Editing a nanobody against a Klebsiella helix-turn-helix regulator

The starting design is a 124-residue nanobody (VHH), modelled against a helix-turn-helix transcriptional regulator from Klebsiella. All structures here are computed, not measured, so every effect on binding is a prediction.

Target sequence: MNIKPSGELGKKLKSIRVSEGISQSVLSDLTGISISTIKKYESGIIEPGGVTLRRFTTHQSFKKYTLWLMSDETSEAAGQVAPRLNFDEGDTNEH

Starting nanobody: DVQLVESGGGLVHPGGSLRLSCAASGRTSYIYYMGWFRQAPGKDREFVAAINSNNGRTYYADSVQGRFTISRDNDKNSVYLQMNSLKPEDTAVYYCAAKVGRNSVRLASNYLYWGRGTQVTVSS

The predicted pose of the binder on its target:
């Protein structure tokens, strides 16, 4: 009998990775979390624990998502944002 | 990790030219874009130019389009910023930066690695 976590945090971590436009391999190198473990988080097989969440919330590339990751809120004044759902590579050239 | 070292800053008269260089070392295989930002005293750091490390596509701020050219060497570890027709408003510390993600090149918060900066002063 499998005990299934909710998968909500894993899906949020995936949204952060996709919004940054990085692979699971690059995420593994940036965070020190194994590719195997990242796959399990993103598929919902296991829930990320406090150590994993701290690796994201303290990382220079990901700390801008901390408020959203933990509470579904954003704050422009604090530089806290949600991941973008409509990501375009590199953006179009602004001239 | 990645280290970025800028060079080529200095003092020039308006209308003059400078060429900035940035050498990247370390785990450079993960770098997807390299670029330049600048910061004048009392102002926010602003995007100048970026180049895709794989296909060479370039991006420029409106304020430098047509005057500045970003380029890279064959080994993909060095980028250059040729700055022509310099104006006093181009005076700033210029920072080399590198990002590992494919999201917007124009947001400083998307860049993971930063150089120490090089001063460019345009004055008569």
């Amino acid at each position: 009998m499998n005990i299934k976590p909710s998968g909500e945090l894993g899906k949020k971590l995936k949204s952060i990775r996709v919004s940054e436009g990085i692979s699971q391999s690059v995420l593994s190198d940036l965070t020190g979390i194994s590719i195997s473990t990242i796959k399990k988080y993103e598929s919902g097989i296991i829930e990320p624990g406090g150590v994993t969440l701290r690796r994201f919330t303290t990382h220079q590339s990901f700390k801008k998502y901390t408020l959203w990751l933990m509470s579904d809120e954003t704050s422009e004044a604090a530089g806290q944002v949600a991941p973008r759902l409509n990501f375009d590579e590199g953006d179009t050239n602004e001239h | 990790d990645v280290q970025l070292v800028e060079s080529g800053g200095g003092l020039v008269h308006p209308g003059g030219s400078l060429r900035l260089s940035c050498a990247a070392s370390g785990r450079t295989s993960y770098i997807y874009y390299m670029g330049w930002f600048r910061q004048a005293p009392g102002k926010d750091r602003e995007f100048v130019a970026a180049i895709n490390s794989n296909n060479g596509r370039t991006y420029y701020a409106d304020s430098v389009q047509g005057r500045f050219t970003i380029s890279r060497d064959n080994d993909k570890n060095s980028v250059y910023l040729q700055m022509n027709s310099l104006k006093p408003e181009d005076t700033a510390v210029y920072y080399c930066a590198a990002k590992v993600g494919r999201n917007s090149v124009r947001l400083a918060s998307n860049y993971l690695y930063w150089g120490r900066g090089t001063q460019v002063t345009v004055s008569s």

Numbering runs sequentially along each chain, not by an antibody scheme. The binder's CDR3 makes most of the contacts. Arg102 pairs its backbone with target Glu20, Gly21 and Gly90, while Asn103 rests against Glu20 and Phe87, and Ser104 hydrogen-bonds to Asp91. Further along, Ser109 and Asn110 bond to target Lys64, and Leu112 leans on Gln60. In CDR1, Tyr30 meets the target helix carrying Val26 and Asp29. Binder Tyr33, Tyr59 and Val105 gather around Gly90, in an acidic target loop. This nanobody is the first working design.

Trial 1. The edits are arginine in place of Asn52 (CDR2), which grazes target Glu89, and alanine in place of Val105 (CDR3), which lies against Gly90. Predicted affinity for the pair: greatly improved. The binder shifts. Arg52 forms a salt bridge with Asp91 and bonds to the Gly90 backbone, while the Ala105 backbone bonds to Asp88. Binder Tyr32 and Tyr33 gain hydrogen bonds to Asp91 and Asp88, respectively. A positive charge plausibly suits this acidic loop, and a smaller neighbour may let it settle closer, but the credit cannot be divided. Both edits enter the working design.

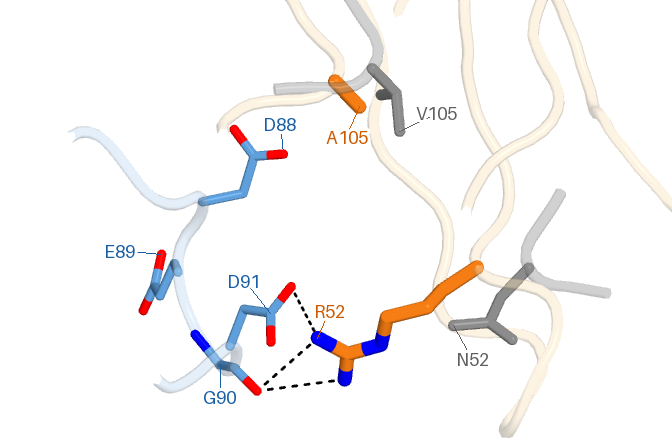
Arginine at 52 and alanine at 105 beside target Asp88, Glu89, Gly90 and Asp91, with old side chains gray, new ones orange and target residues blue. Dashes in these pictures mark polar contacts in a single prediction; the text goes by what most predictions agree on, which may be fewer bonds.

Trial 2. Asparagine goes in place of Tyr111, a CDR3 residue that only brushes target Gln60. The predicted consequence for complex formation is a large loss. No reliable placement on the target emerges. So faint a contact does not explain this, though the ring may support the shape of CDR3. Tyr111 stays.

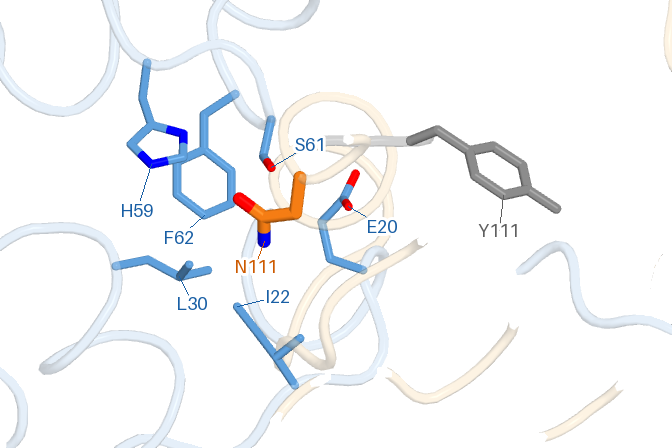
Asparagine at 111, overlaid on the working design's pose, near target His59, Ser61 and Phe62.

Trial 3. Histidine goes in place of Arg57 (CDR2), which skims target Glu89 and Gly90, and tyrosine in place of Asn103 (CDR3), which holds Glu20 through backbone and side chain. The variant is predicted to bind much worse. Its position on the target is uncertain. Losing charge near the acidic loop could matter, as could replacing a compact amide with a large ring. Neither edit is kept.

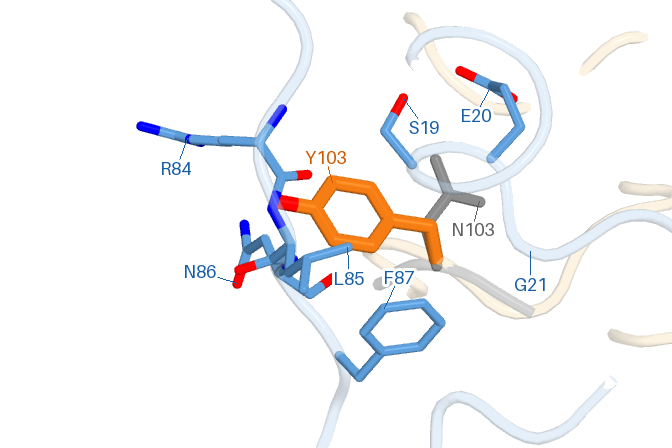
Tyrosine at 103, overlaid on the working design's pose, near target Glu20, Gly21 and Phe87.

Trial 4. The edits are arginine in place of Asn103, the partner of target Glu20, and methionine in place of Tyr111, at the edge of Gln60. Computed affinity: severely compromised. The model finds no convincing complex. Arginine might seem a natural match for glutamate, but this site may need asparagine's short reach. The missing ring at 111 could equally be responsible, and both edits are dropped.

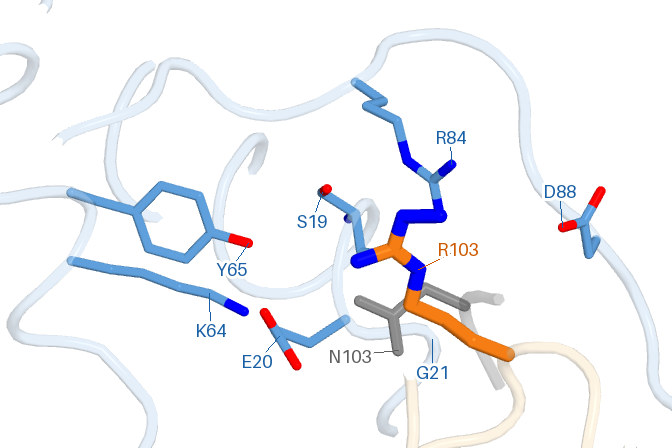
Arginine at 103 with target Ser19, Glu20, Gly21 and Asp88.

Trial 5. Asparagine goes in place of Tyr59 (CDR2), which lies against target Asp88 and bonds to the Glu89 backbone. Tyrosine goes in place of Asn110 (CDR3), which bonds to Lys64. For complex formation, the expected result is a heavy loss. No dependable binding arrangement appears. Asparagine may be too short at 59, or tyrosine too bulky at 110. The working design is unchanged.

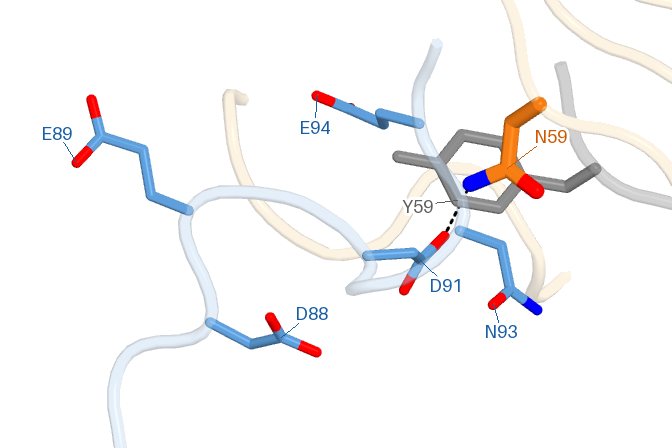
Asparagine at 59 near target Asp88, Glu89 and Asp91.

Trial 6. The edits are valine in place of Tyr32 (CDR1), which hydrogen-bonds to target Asp91, and valine in place of Ala105, whose backbone bonds to Asp88. This variant is predicted to bind worse. The binder shifts, Val32 finds no lasting partner, and Val105 returns to Gly90. Binder Tyr33 loses its bonds to Asp88 and Asp91, and Arg52 its bond to Gly90. Either the lost hydroxyl or the added bulk could loosen the hold on this loop. Both edits are set aside.

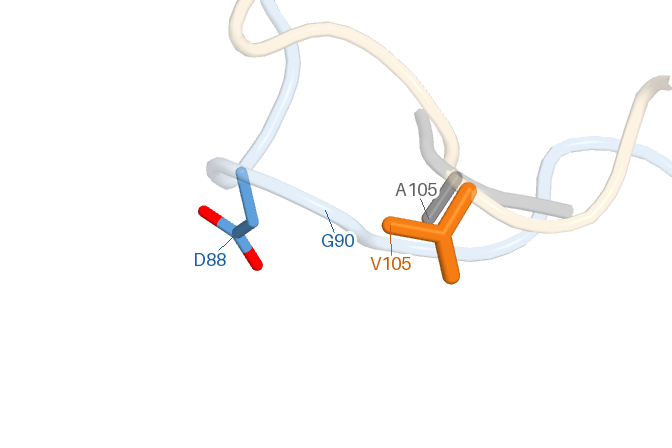
Valine at 105 beside target Asp88 and Gly90.

Trial 7. Proline goes in place of Asn103, bonded to target Glu20, and arginine in place of Ser104, which pairs backbones with Asn86 and hydrogen-bonds to Asp88. Predicted affinity: sharply reduced. The binder has no well-defined seat. Proline lacks a backbone NH and restricts the chain, which could disturb the pairing here, while arginine may crowd the place serine occupied. Neither is retained.

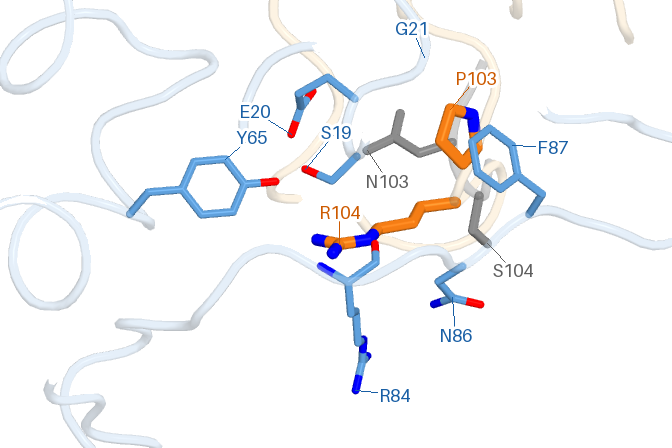
Proline at 103 and arginine at 104, overlaid on the working design's pose, near target Glu20, Asn86 and Phe87.

Trial 8. The edit is glycine in place of Ser109, whose backbone bonds to Lys64 in a target helix. The modelled effect on complex formation is a loss. Gly109 keeps that bond, although binder Arg102 loses one to the backbone of target Glu94. The local contacts offer no explanation, but glycine may make CDR3 more flexible and costlier to order. Ser109 stays.

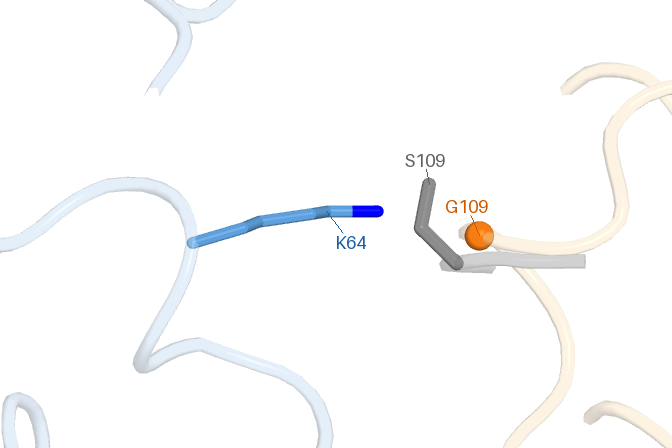
Glycine at 109 beside target Lys64.

Trial 9. Leucine goes in place of Arg102, which pairs backbones with target Glu20 and Gly21, lies against Gly21 and Phe87, and bonds to the Glu94 backbone. The variant is expected to bind far worse. It cannot be placed on the target with any certainty. Leucine could in principle make the same backbone bonds, so the side chain seems to matter: a long, positive one probably suits these acidic surroundings better than a branched hydrocarbon. Arg102 remains.

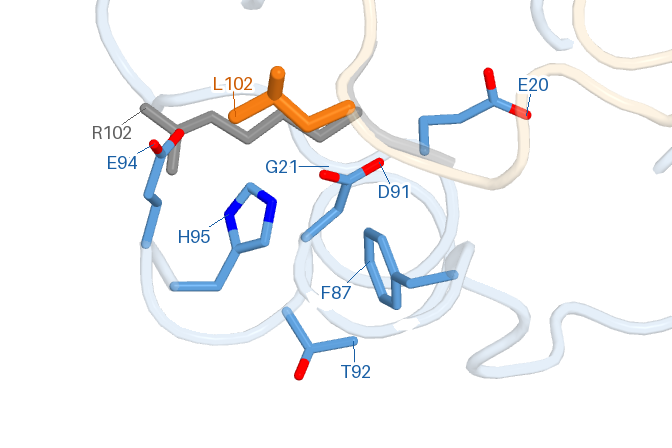
Leucine at 102 with target Glu20, Gly21, Phe87 and Glu94.

Trial 10. The edits are lysine in place of Arg52, which engages target Asp91 and the Gly90 backbone, and histidine in place of Asn103, which holds Glu20. Computed affinity: badly compromised. No trustworthy complex results. Lysine keeps the charge but lacks arginine's broad hydrogen-bonding head, and histidine may not reproduce the amide's geometry. Either could account for the result, and both are discarded.

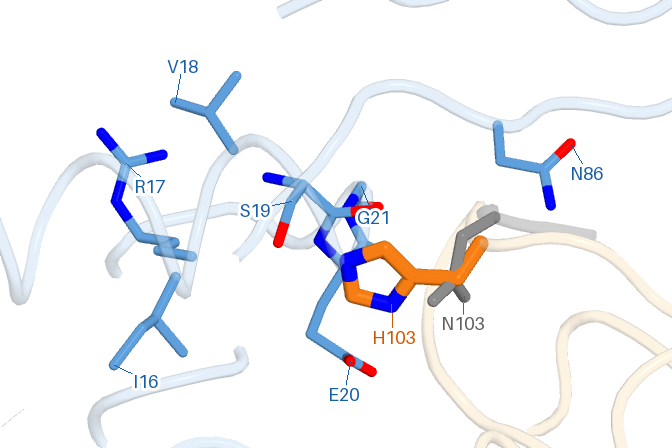
Histidine at 103, overlaid on the working design's pose, near target Ser19, Glu20 and Gly21.

Trial 11. Threonine goes in place of Ser104, which lies along target Asn86, pairs backbones with it and hydrogen-bonds to Asp88. The predicted consequence for complex formation is a gain. Thr104 makes the same contacts, and some bonds elsewhere disappear, including the salt bridge from binder Arg106 to Asp88. The contacts therefore do not explain the gain. Threonine keeps the hydroxyl, and its branching may steady an extended backbone. Thr104 joins the working design.

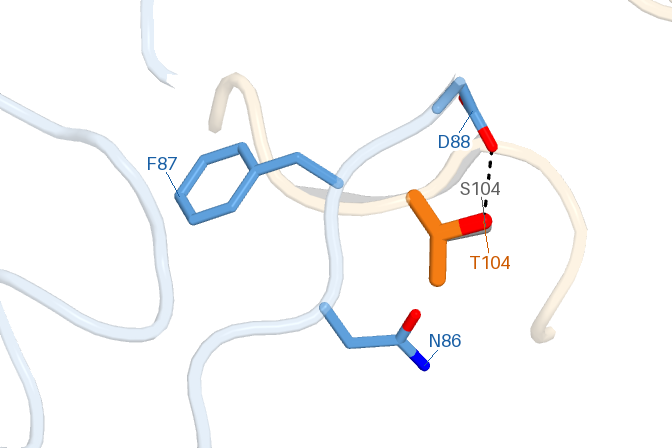
Threonine at 104 beside target Asn86, Phe87 and Asp88.

Trial 12. The edit is arginine in place of Ala105, which bonds through its backbone to target Asp88. This variant is predicted to bind much worse. Arg105 keeps the bond and adds a salt bridge to Asp88. However, binder Tyr33 switches from Asp88 to Asp91, and Tyr59 loses its hold on Asp88 and Glu89. A large side chain here seems to displace its neighbours, costing more than the charge pair returns. Ala105 stays.

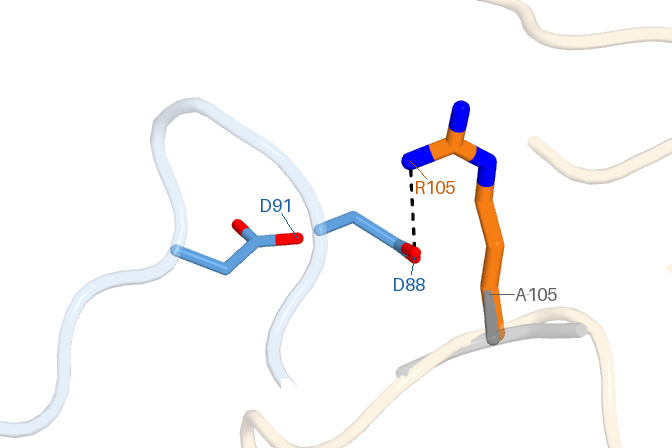
Arginine at 105 with target Asp88 and Asp91.

Trial 13. Leucine goes in place of Tyr32, which in the current working design only grazes target Asp91. Expected affinity: reduced. Leu32 has no consistent partner. Binder Asn103 gains contact with Phe87, but Arg27 loses its salt bridge to Asp29 and Arg52 its bond to Gly90. Like valine, leucine offers an aspartate no hydrogen bond, and the tyrosine ring may also help position nearby residues. The edit is not kept.

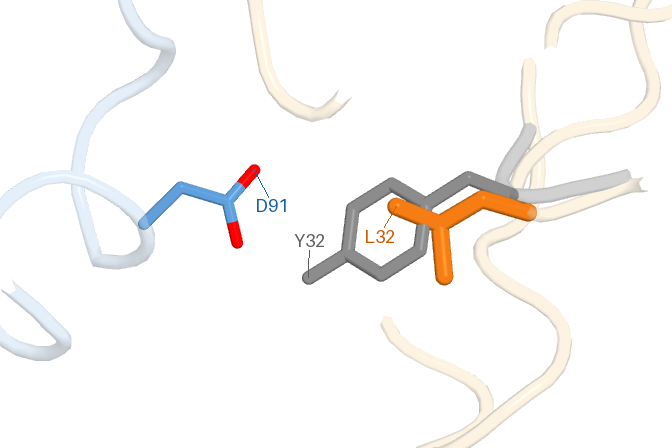
Leucine at 32 near target Asp91.

Trial 14. The edit is serine in place of Tyr33 (CDR1), which hydrogen-bonds to target Asp88. For complex formation, the model indicates a loss. Ser33 makes no sustained contact, and binder Tyr59 trades its bond to the Glu89 backbone for one to Asp91. Serine has a hydroxyl too, but is probably too short to reach the acidic loop. The working design is unchanged.

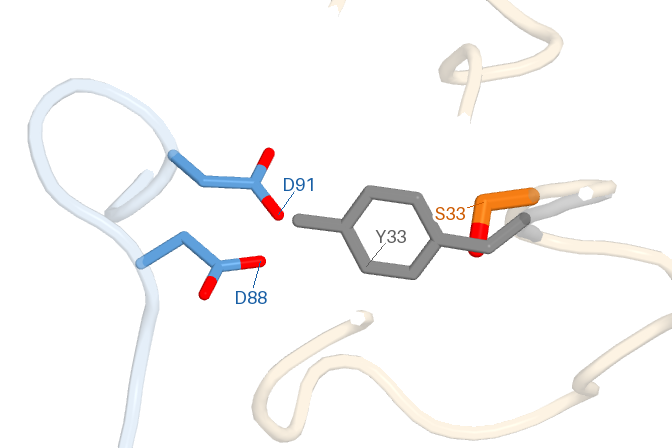
Serine at 33 near target Asp88 and Asp91.

Trial 15. Lysine goes in place of Tyr32, at the fringe of target Asp91, and valine in place of Asn103, which rests against Glu20 and pairs backbones with it. The variant is predicted to bind far worse. The model settles on no clear arrangement. Every replacement of Asn103 has ended this way, suggesting that its small polar side chain matters, though each came with a second edit. Neither edit goes forward.

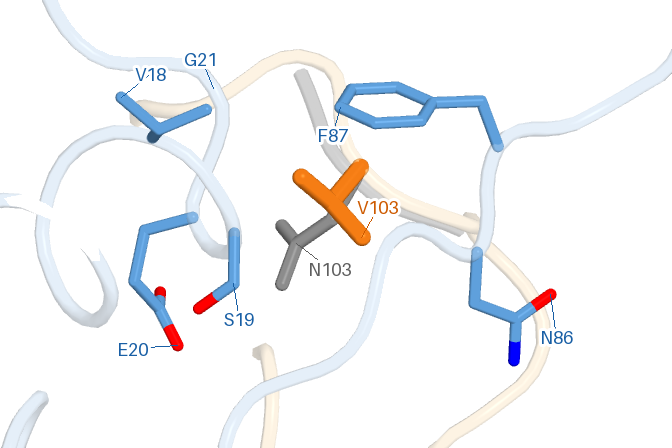
Valine at 103, overlaid on the working design's pose, near target Glu20, Gly21 and Phe87.

Trial 16. The edits are arginine in place of Tyr30, which touches and hydrogen-bonds to target Asp29, and lysine in place of Tyr33, which bonds to Asp88. Predicted affinity for the pair: improved. Arg30 forms a salt bridge with Asp29, and Lys33 forms bridges with Asp88 and Asp91. Both side chains have the length to reach the carboxylates and add a complementary charge, which likely explains the gain, though their separate shares are unknown. Both enter the working design.

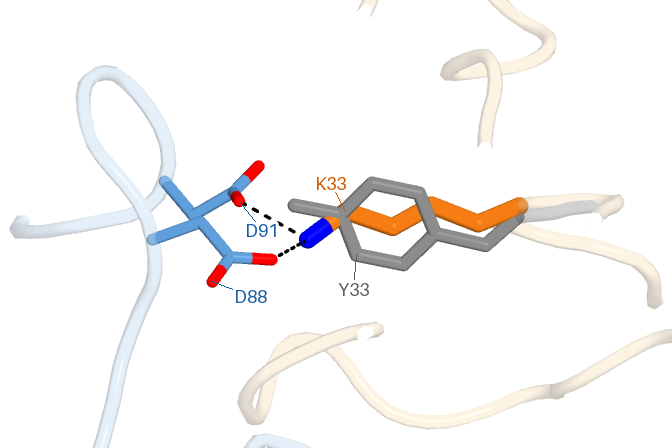
Lysine at 33 with target Asp88 and Asp91.

Trial 17. Lysine goes in place of Arg102, which lies against target Gly21 and Phe87 and pairs backbones with Glu20 and Gly21. Leucine goes in place of Thr104, which bonds to Asn86 and Asp88. The computed effect on complex formation is a loss. Lys102 keeps the backbone pairing but leaves Phe87. Leu104 touches Asn86, Phe87 and Asp88 without threonine's hydrogen bonds, and binder Tyr59 releases the Glu89 backbone. The added nonpolar contact apparently does not repay these losses. Both edits are dropped.

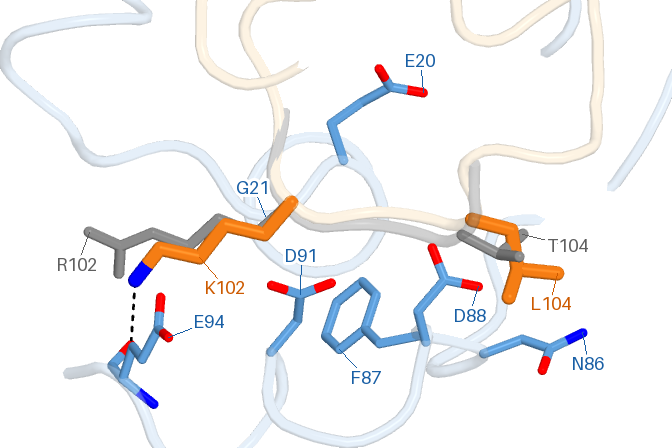
Lysine at 102 and leucine at 104 with target Glu20, Gly21, Asn86, Phe87 and Asp88.

The best design overall is the working design from trial 16, carrying Arg30, Lys33, Arg52, Thr104 and Ala105. It is predicted to bind far better than the starting nanobody, and its interface is modelled with confidence.

Final nanobody: DVQLVESGGGLVHPGGSLRLSCAASGRTSRIYKMGWFRQAPGKDREFVAAIRSNNGRTYYADSVQGRFTISRDNDKNSVYLQMNSLKPEDTAVYYCAAKVGRNTARLASNYLYWGRGTQVTVSS

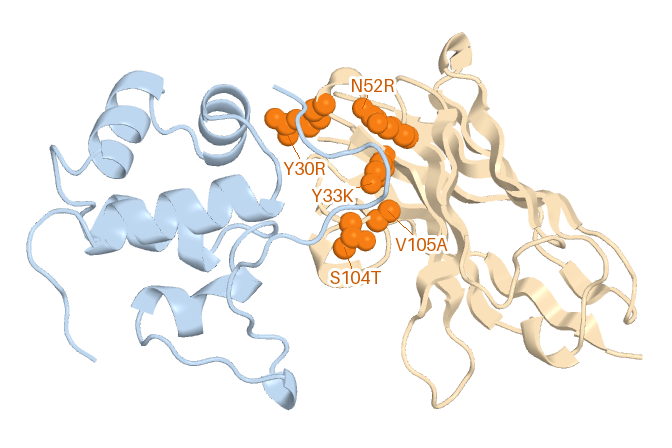
The whole final complex, with the target pale blue, the binder pale orange and side chains that differ from the start as orange spheres.

The predictions favor long, positive side chains facing the target's acidic patches. Binder Lys33, Arg52 and Arg57 form salt bridges along the Asp88 to Asp91 loop, supported by hydrogen bonds from Tyr32 and Tyr59. Binder Arg27 and Arg30 meet helical Asp29.

In CDR3, the predictions favor backbone pairing with closely fitting side chains: arginine at 102 against target Gly21 and Phe87, asparagine at 103 against Glu20, threonine at 104 along Asn86, and a small alanine at 105 beside Asp88. Binder Ser109 and Asn110 hold target Lys64, and Leu112 rests against Gln60.

They disfavor bulk at 105 even when it adds a salt bridge, leucine at 102, aliphatic residues at 32, a short side chain at 33 and glycine at 109. Replacing Asn103 also looks risky, on the evidence of paired edits alone. Tyr111 appears worth keeping although it scarcely meets the target.